The site on this bacterial acyl carrier protein poses a problem of mixed chemistry: aspartates and glutamates crowd around exposed leucine, valine and methionine side chains. An antibody Fv must cover the greasy groups while compensating the carboxylates for the water they lose. Every structure and outcome here is computed, with no binding measurement behind it.

Target sequence: MNDQQQRVFALIAEQLAVPEADISEGSRLVDDLGADSLDLVELTMALEEAFGLELSDDQADQLVTVGDVLSFLASAETTASH

Starting design: VH: QVQLQQSGPGLVKPSGTLSLTCAVSGASVSSGLLWSWVRQSPGRGLEWIGGIFRRGITNYSPSLKSRVTMSVDQPKNQFSLHLTSVTAADTAVYYCARFSRRSAYWGQGTLVTVSS VL: DIQLTQSPSSLSVSVGDRVTITCRASQAINNKLAWYQQKPGKAPKLLLYAADRLESGVPSRFSGSGSGTDFTLTISSLQPEDFATYYCQHNSEFVFFGGGTKVEIK

Computed backbone of the complex, before any changes:
């Protein structure tokens, strides 16, 4: 498990109040981890703060699984290095 | 260390408009959280009036929706409540608040009396 | 529309008593329930979130349990500073409060 993946898993576990051991890349934020609309807004804000990013509404809407979060962060890495 | 500071008149005439403002420090009011107004009258519990959601989407309590508007002044980092056509039943302590899944911040409260 | 029904509406209790307050949601809300304490003249203060998670600085005598529709706040041994009114809350795009439970000195 790389350092960024560990940070993402810990952040999701904290924000959604679920055990970190229950999280995998395939986990669906809503259907598997129980996020509602408020949780998704809070998660988006936490990701933006922790990783120094901005997500558009369209980008946030495409984050269905934990793997989607990881893929987004990987693609945004150059902007986050400011 | 989010802090909410309320301002606005504590006396409003019947049929007038109740107007309150909440100044926010330690966070941006443009953040997608439930920036809300809540009131509490004597002999009643806490009543959520409405809240601002992400991108300025505003939701109101169904019982008050016809008389309430809320607004954001982003340059001043403030949000406001306007409740029209007030009666004695609107006499209450009014709070602004920020609600999230894991936290809550409250303003100091403002007693608003509706009286001639 | 979700209704939160608290019981009892009030309690007369003594210091040292075990206090139990219940909150029932009109439909399932998972663990998405918070508890607040309010003292006269003060804004409410968050005690617990996600049904059973203590907010920072809240004494361990406060605990919460439940999921779905039935939730409980417990004070294991009431202290003088615990005389207050307690509210449950559920947040979504809308915010819902229970009717409150006033805990008074006997």
């Amino acid at each position: 498990m790389n350092d960024q993946q560990q940070r993402v898993f810990a952040l999701i576990a904290e924000q959604l109040a679920v055990p970190e051991a229950d999280i995998s890349e395939g986990s669906r934020l809503v259907d598997d981890l129980g996020a509602d609309s408020l949780d998704l807004v809070e998660l988006t804000m936490a990701l933006e703060e922790a990783f120094g990013l901005e997500l558009s509404d369209d980008q946030a809407d495409q984050l269905v699984t934990v793997g989607d979060v990881l893929s987004f962060l990987a693609s945004a890495e150059t902007t986050a290095s400011h | 260390q989010v802090q909410l500071q309320q301002s606005g008149p504590g006396l409003v005439k019947p049929s007038g408009t109740l107007s309150l403002t909440c100044a926010v420090s330690g966070a941006s009011v443009s953040s997608g959280l439930l920036w809300s107004w809540v009131r509490q009258s004597p002999g009643r519990g806490l009543e959520w009036i409405g809240g601002i959601f992400r991108r300025g989407i505003t939701n109101y309590s169904p019982s008050l929706k016809s008389r309430v508007t809320m607004s954001v002044d982003q340059p001043k980092n403030q949000f406001s409540l306007h409740l029209t056509s007030v009666t004695a039943a609107d006499t209450a302590v009014y709070y602004c608040a920020r609600f999230s899944r894991r936290s809550a911040y409250w303003g100091q409260g403002t007693l608003v009396t509706v009286s001639s | 529309d979700i209704q939160l029904t608290q019981s009892p509406s009030s309690l007369s209790v003594s210091v040292g008593d075990r206090v139990t307050i219940t909150c029932r949601a009109s439909q399932a809300i998972n663990n998405k329930l918070a508890w607040y304490q309010q003292k006269p003249g003060k804004a409410p203060k968050l005690l617990l979130y996600a049904a059973d998670r203590l907010e920072s600085g809240v004494p361990s005598r406060f605990s919460g349990s439940g999921s779905g529709t039935d939730f409980t706040l417990t004070i294991s041994s009431l202290q003088p500073e615990d005389f207050a009114t307690y509210y449950c809350q559920h947040n979504s795009e809308f915010v819902f409060f229970g009717g409150g439970t006033k805990v008074e000195i006997k």

Numbering is sequential along each chain, not by an antibody scheme. Binder residues are marked heavy-chain or light-chain, and unmarked residues belong to the target. Each step mutates the template, the best design so far.

Problem. Leucine goes in place of heavy-chain Arg55, which pairs with Asp57; glutamine in place of heavy-chain Arg101, which pairs with Asp36 and Asp39; and arginine in place of light-chain Lys32, which contacts Gly34, Asp36 and Asp39. Is this predicted to improve on the template?

Solution. No, it is a step backward. The leucine finds no steady partner, the glutamine hydrogen-bonds to Asp36, and the arginine keeps Gly34 and Asp39. Lost salt bridges plausibly matter, but no single mutation can be blamed.

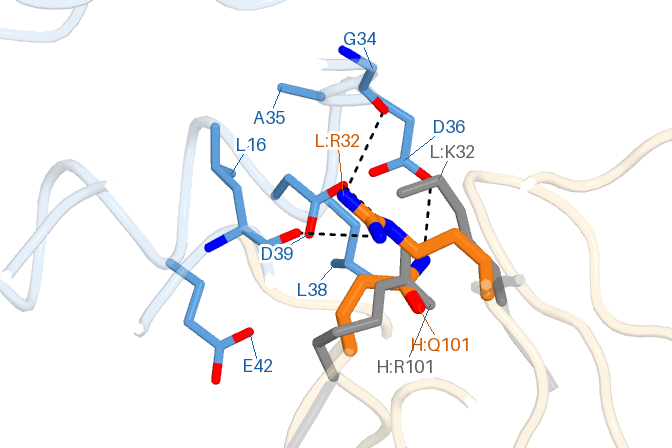
Glutamine at heavy-chain 101 and arginine at light-chain 32 near Asp36 and Asp39, with old side chains gray, new ones orange and target residues blue. Here and below, any dashes link polar atoms that lie close in one sampled model; some don't hold up in repeat predictions, and the text doesn't count them.

Problem. Heavy-chain Leu33 lies against Glu42 and Met45. With arginine in its place, is the target predicted to be held less tightly?

Solution. No, about equally tightly, and the template stands. The arginine keeps only Met45, perhaps using its hydrocarbon stem much as leucine does.

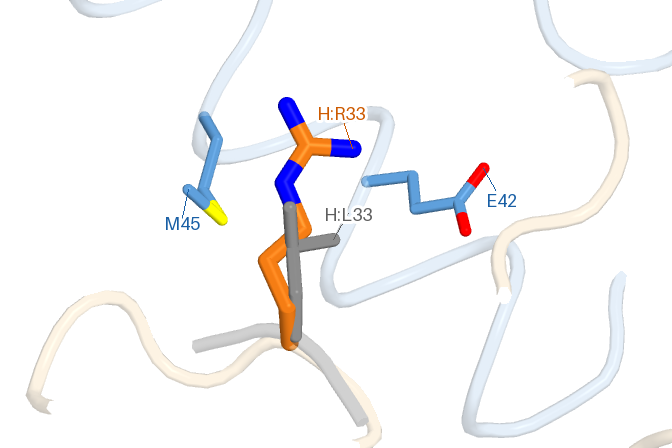
Arginine in place of heavy-chain Leu33, with Glu42 and Met45.

Problem. Light-chain Phe94 makes no steady target contact. Which way does predicted affinity move with tyrosine in its place?

Solution. Upward, and this becomes the template. Tyrosine makes no steady contact either, so any effect is presumably indirect. Elsewhere, heavy-chain Arg55 gains Asp61 and the Asp57 backbone, and heavy-chain Ser100 hydrogen-bonds to Glu42.

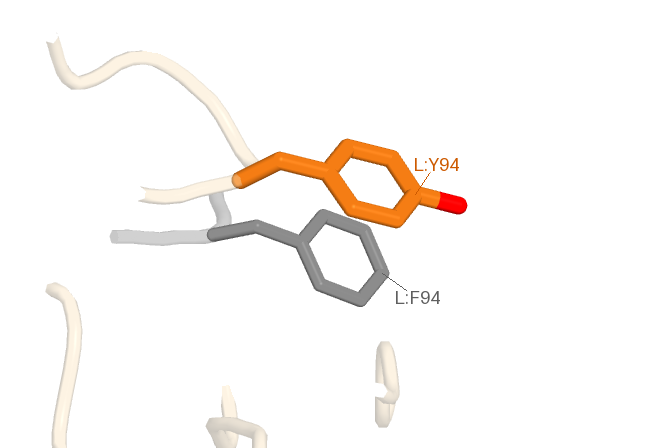
Tyrosine in place of light-chain Phe94, with no target residue close enough to draw.

Problem. Light-chain Lys32 hydrogen-bonds to the Gly34 backbone, touches Asp36 and pairs with Asp39. Would you expect arginine in its place, now on its own, to destabilise the complex?

Solution. Yes, the predicted loss is large, and lysine stays. Arginine keeps the Asp39 salt bridge and touches Leu38, but gives up Gly34 and Asp36. Its broad guanidinium may fit poorly where a compact ammonium group sits well.

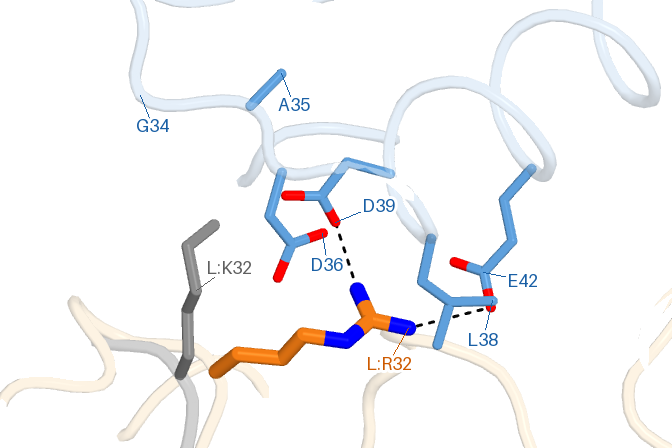
Arginine in place of light-chain Lys32, with Gly34, Asp36, Leu38 and Asp39.

Problem. Light-chain Arg53 rests on Ala17. With tryptophan in its place, is binding predicted to be better or worse?

Solution. Worse, so arginine remains. Tryptophan still rests on Ala17, while heavy-chain Arg55 loses contacts with Asp57 and Asp61. Removing a positive charge near Glu14 may contribute, though the local contacts do not explain the decline.

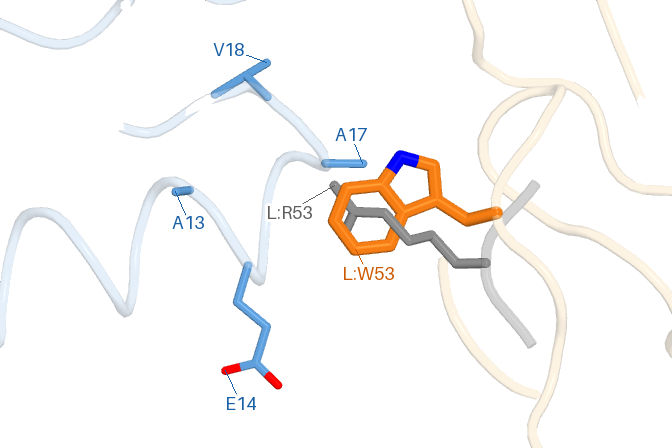
Tryptophan in place of light-chain Arg53, with Glu14, Ala17 and Val18.

Problem. Heavy-chain Arg102 pairs with Glu14, touches Gln15 and Glu42, and hydrogen-bonds to Glu42 through its backbone. Is proline in its place a predicted improvement?

Solution. No, a long step backward, and it is dropped. Proline has no steady target contact. It lacks a backbone NH and restricts the loop's shape, which probably costs more than the missing charge.

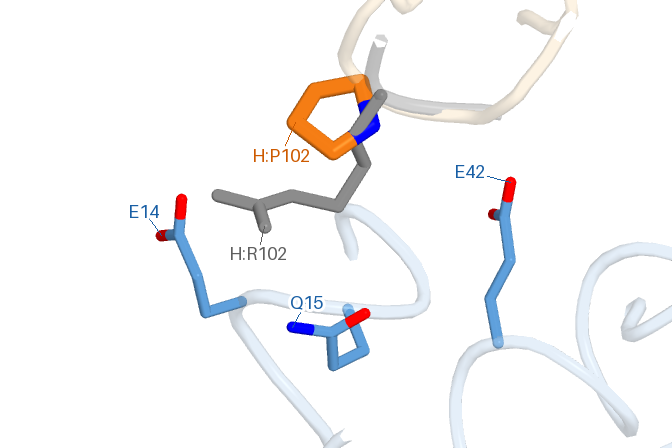
Proline in place of heavy-chain Arg102, with Glu14, Gln15 and Glu42.

Problem. Tyrosine goes in place of heavy-chain Phe53, which covers Ser37, Leu38 and Val41. Tyrosine also replaces heavy-chain Arg102, the partner of Glu14, and methionine replaces light-chain Lys32, the partner of Asp39. Is the predicted grip looser?

Solution. Yes, far looser, and the template is unchanged. The variant cannot be reliably placed on the target, so its contacts are unknown. Losing positive charge against an acidic surface is a plausible cause, but the mutations cannot be separated.

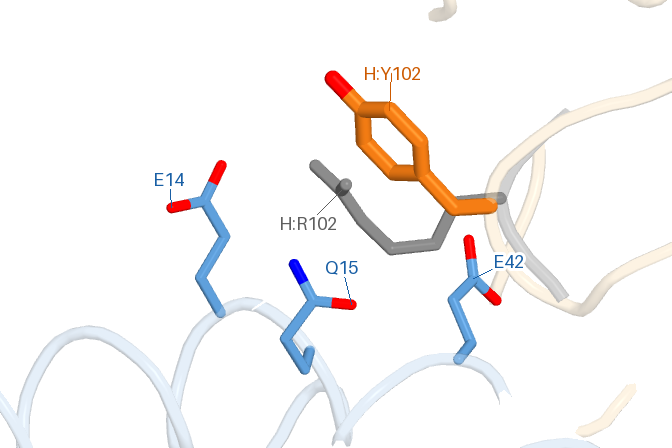
Tyrosine in place of heavy-chain Arg102, with Glu14, Gln15 and Glu42, the variant overlaid on the earlier design's pose.

Problem. Heavy-chain Arg101 forms salt bridges to Asp36 and Asp39, and its backbone bonds to Glu42. Where does predicted affinity go with valine in its place?

Solution. Sharply downward, so valine is discarded. It keeps the backbone bond and packs against Leu38, Asp39 and Glu42, but probably leaves the aspartates covered without a countercharge.

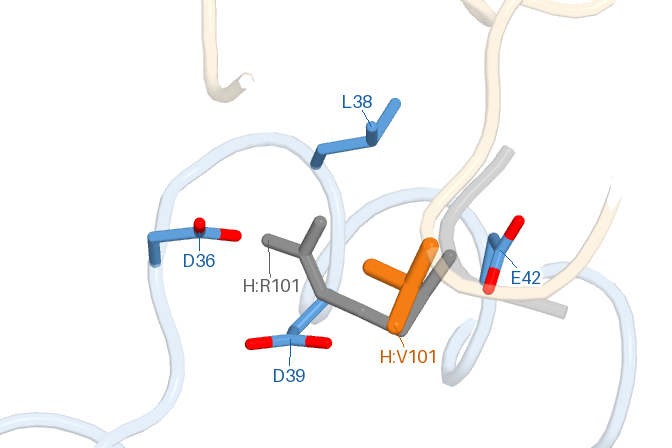
Valine in place of heavy-chain Arg101, with Asp36, Leu38, Asp39 and Glu42.

Problem. Now lysine goes in place of heavy-chain Arg101, amid the same Asp36, Asp39 and Glu42 contacts. Would you expect a less stable complex?

Solution. No, the complex is predicted to be stabilised, and lysine joins the template. It pairs with Asp36, keeps the backbone bond and lies along Leu38, Asp39 and Glu42. Although the Asp39 salt bridge goes, a slimmer side chain seems to combine charge with closer packing.

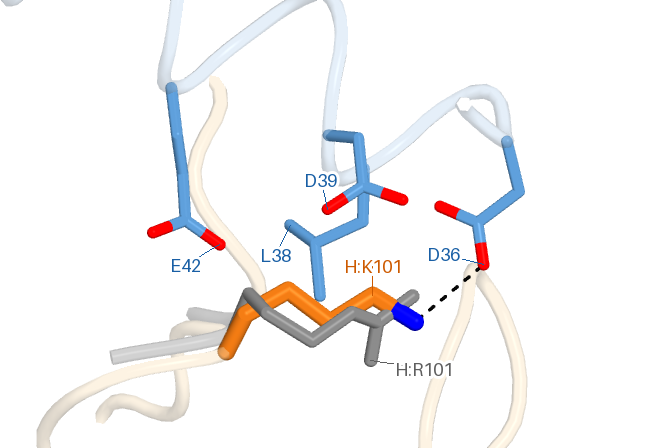
Lysine in place of heavy-chain Arg101, with Asp36, Leu38, Asp39 and Glu42.

Problem. Lysine goes in place of heavy-chain Thr58 and glutamine in place of light-chain Glu55, neither position being in steady target contact. Valine replaces light-chain Asn91, which grazes Asp36 and Leu38. Is predicted binding better or worse?

Solution. Better, and all three mutations are carried forward. Valine packs against Leu38, the other two remain out of contact, and heavy-chain Lys101 gains a salt bridge to Asp39. Nonpolar packing and a more positive net charge could each help, but neither is tested alone.

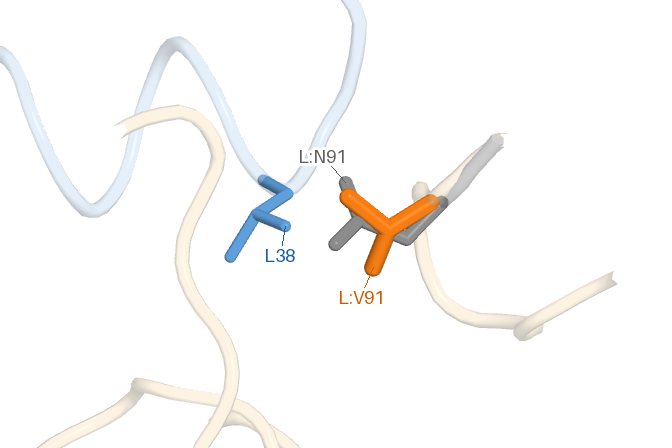
Valine in place of light-chain Asn91, with Leu38.

Problem. In this template, heavy-chain Arg102 touches and pairs with Glu14. Is glutamine in its place predicted to be an improvement?

Solution. No, it is roughly equal, and arginine is retained. Glutamine hydrogen-bonds to the Glu14 backbone instead. The salt bridge appears dispensable, which supports reading proline's cost as largely a matter of backbone.

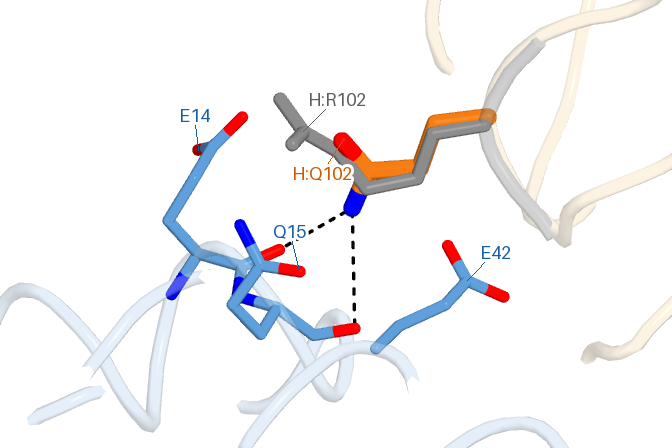
Glutamine in place of heavy-chain Arg102, with Glu14, Gln15 and Glu42.

Problem. Heavy-chain Lys101 pairs with Asp36 and Asp39, lies along Leu38 and bonds to Glu42 through its backbone. Does histidine in its place loosen the predicted hold?

Solution. Yes, greatly, and lysine stays. Histidine hydrogen-bonds to Asp36 and touches Leu38 and Asp39, but the salt bridges and the Glu42 bond vanish. A short, mostly neutral ring seems a poor substitute for a flexible cation.

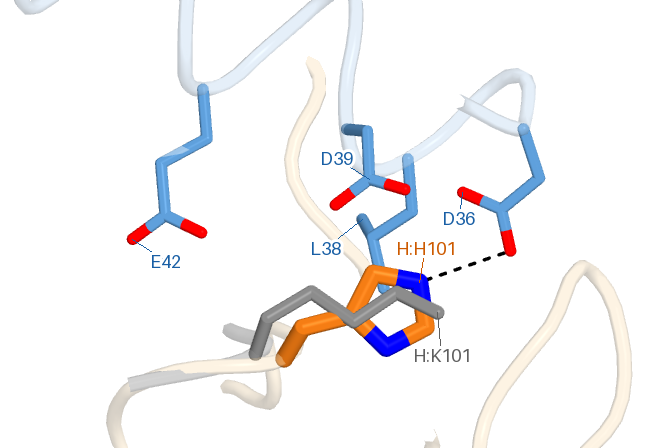
Histidine in place of heavy-chain Lys101, with Asp36, Leu38, Asp39 and Glu42.

Problem. Arginine goes in place of heavy-chain Phe53, which covers Ser37, Leu38 and Val41; serine in place of heavy-chain Lys101, between Asp36 and Asp39; and histidine in place of light-chain Asn31, which bonds to the Ala17 backbone. Which way does predicted affinity move?

Solution. Far downward, and none is kept. Arginine only skims Ser37 and Leu38, histidine only skims Leu16 and Ala17, and serine hydrogen-bonds to Asp39 and Glu42. Lost aromatic packing and lost salt bridges are both suspects, in unknown proportion.

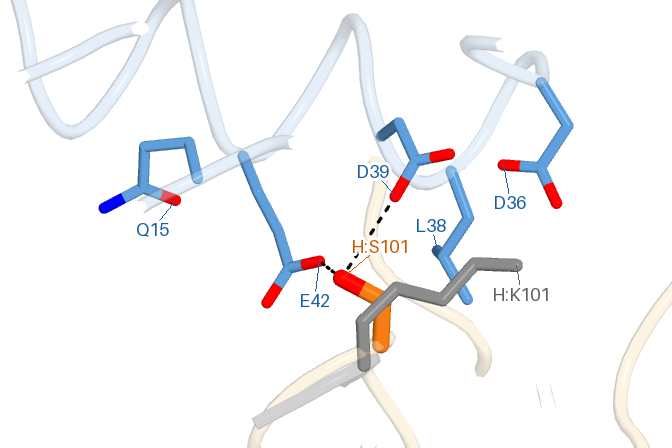
Serine in place of heavy-chain Lys101, with Asp36, Leu38, Asp39 and Glu42.

Problem. Heavy-chain Leu33 still lies against Glu42 and Met45. Would you expect arginine in its place to destabilise the complex in this newer template?

Solution. No, predicted stability is about the same, and leucine remains. Arginine keeps Met45 and now pairs with Glu42, but heavy-chain Ser100 loses that glutamate. The exchange of partners may cancel any gain.

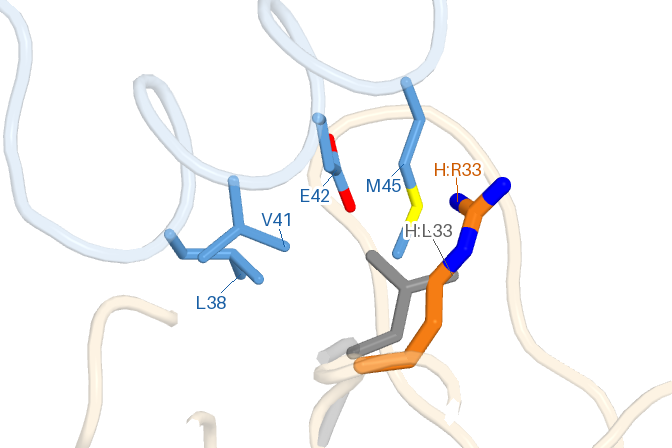
Arginine in place of heavy-chain Leu33, with Val41, Glu42 and Met45.

Problem. Heavy-chain Ser100 touches and hydrogen-bonds to Glu42. With alanine in its place, is predicted binding better or worse?

Solution. Neither; it is about the same, and serine stays. Alanine still touches Glu42, and the backbone of heavy-chain Arg102 picks up a bond to it, possibly making up for the missing hydroxyl.

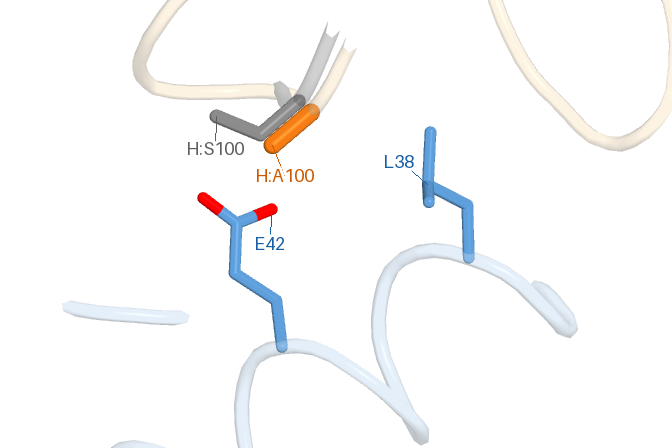
Alanine in place of heavy-chain Ser100, with Leu38 and Glu42.

Problem. Light-chain Ala50 just brushes Ala17. Is glutamate in its place predicted to improve on the template?

Solution. No, it is a step backward and is not adopted. The new carboxylate sits near Glu14, where repulsion is likely. Heavy-chain Lys101 also loses its Asp36 salt bridge, and heavy-chain Ser100 lets go of Glu42.

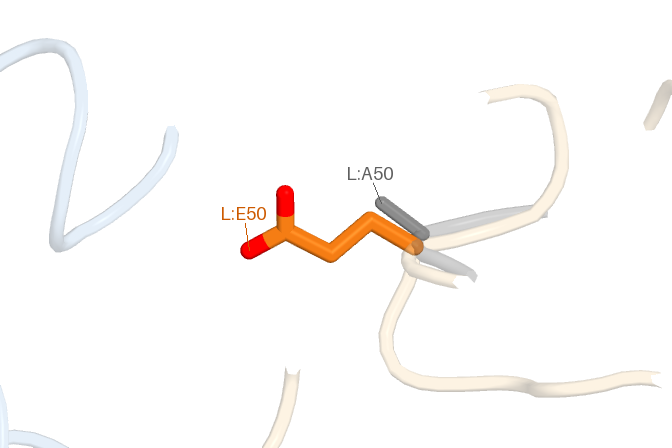
Glutamate in place of light-chain Ala50, the old binder overlaid on the new pose, with no target residue close enough to draw.

The best design overall carries heavy-chain Lys58 and Lys101 with light-chain Gln55, Val91 and Tyr94. It is predicted to bind far better than the start, with a confidently modelled interface.

Final design: VH: QVQLQQSGPGLVKPSGTLSLTCAVSGASVSSGLLWSWVRQSPGRGLEWIGGIFRRGIKNYSPSLKSRVTMSVDQPKNQFSLHLTSVTAADTAVYYCARFSKRSAYWGQGTLVTVSS VL: DIQLTQSPSSLSVSVGDRVTITCRASQAINNKLAWYQQKPGKAPKLLLYAADRLQSGVPSRFSGSGSGTDFTLTISSLQPEDFATYYCQHVSEYVFFGGGTKVEIK

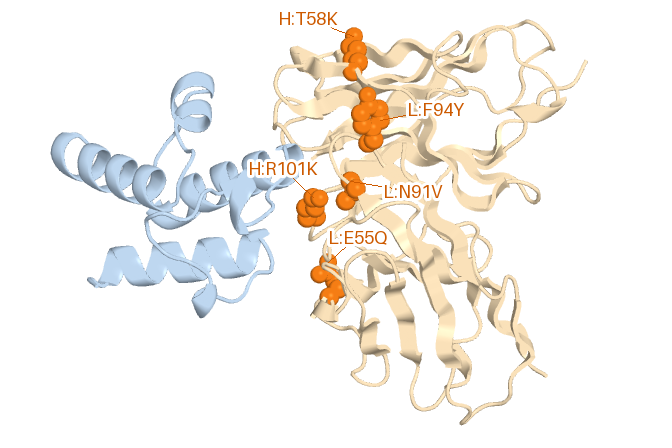
The whole final complex, target pale blue and binder pale orange, with side chains that differ from the start as orange spheres.

For this target, the predictions favor lysines at heavy-chain 101 and light-chain 32, both facing Asp36 and Asp39. Charge alone is not the whole requirement, since arginine does less well at either position. Beside them, the favored design covers Leu38 and Val41 with nonpolar groups, heavy-chain Phe53 touching both and light-chain Val91 touching Leu38, although neither position is tested alone. At the edges, heavy-chain Arg55 meets Asp57 and Asp61, and light-chain Arg53 meets Glu14 and Ala17. Tyrosine is preferred at light-chain 94 despite making no steady contact.

There is latitude for leucine or arginine at heavy-chain 33, serine or alanine at heavy-chain 100, and arginine or glutamine at heavy-chain 102. The predictions argue against a neutral side chain at heavy-chain 101, proline at heavy-chain 102, tryptophan at light-chain 53, and an added carboxylate near Glu14.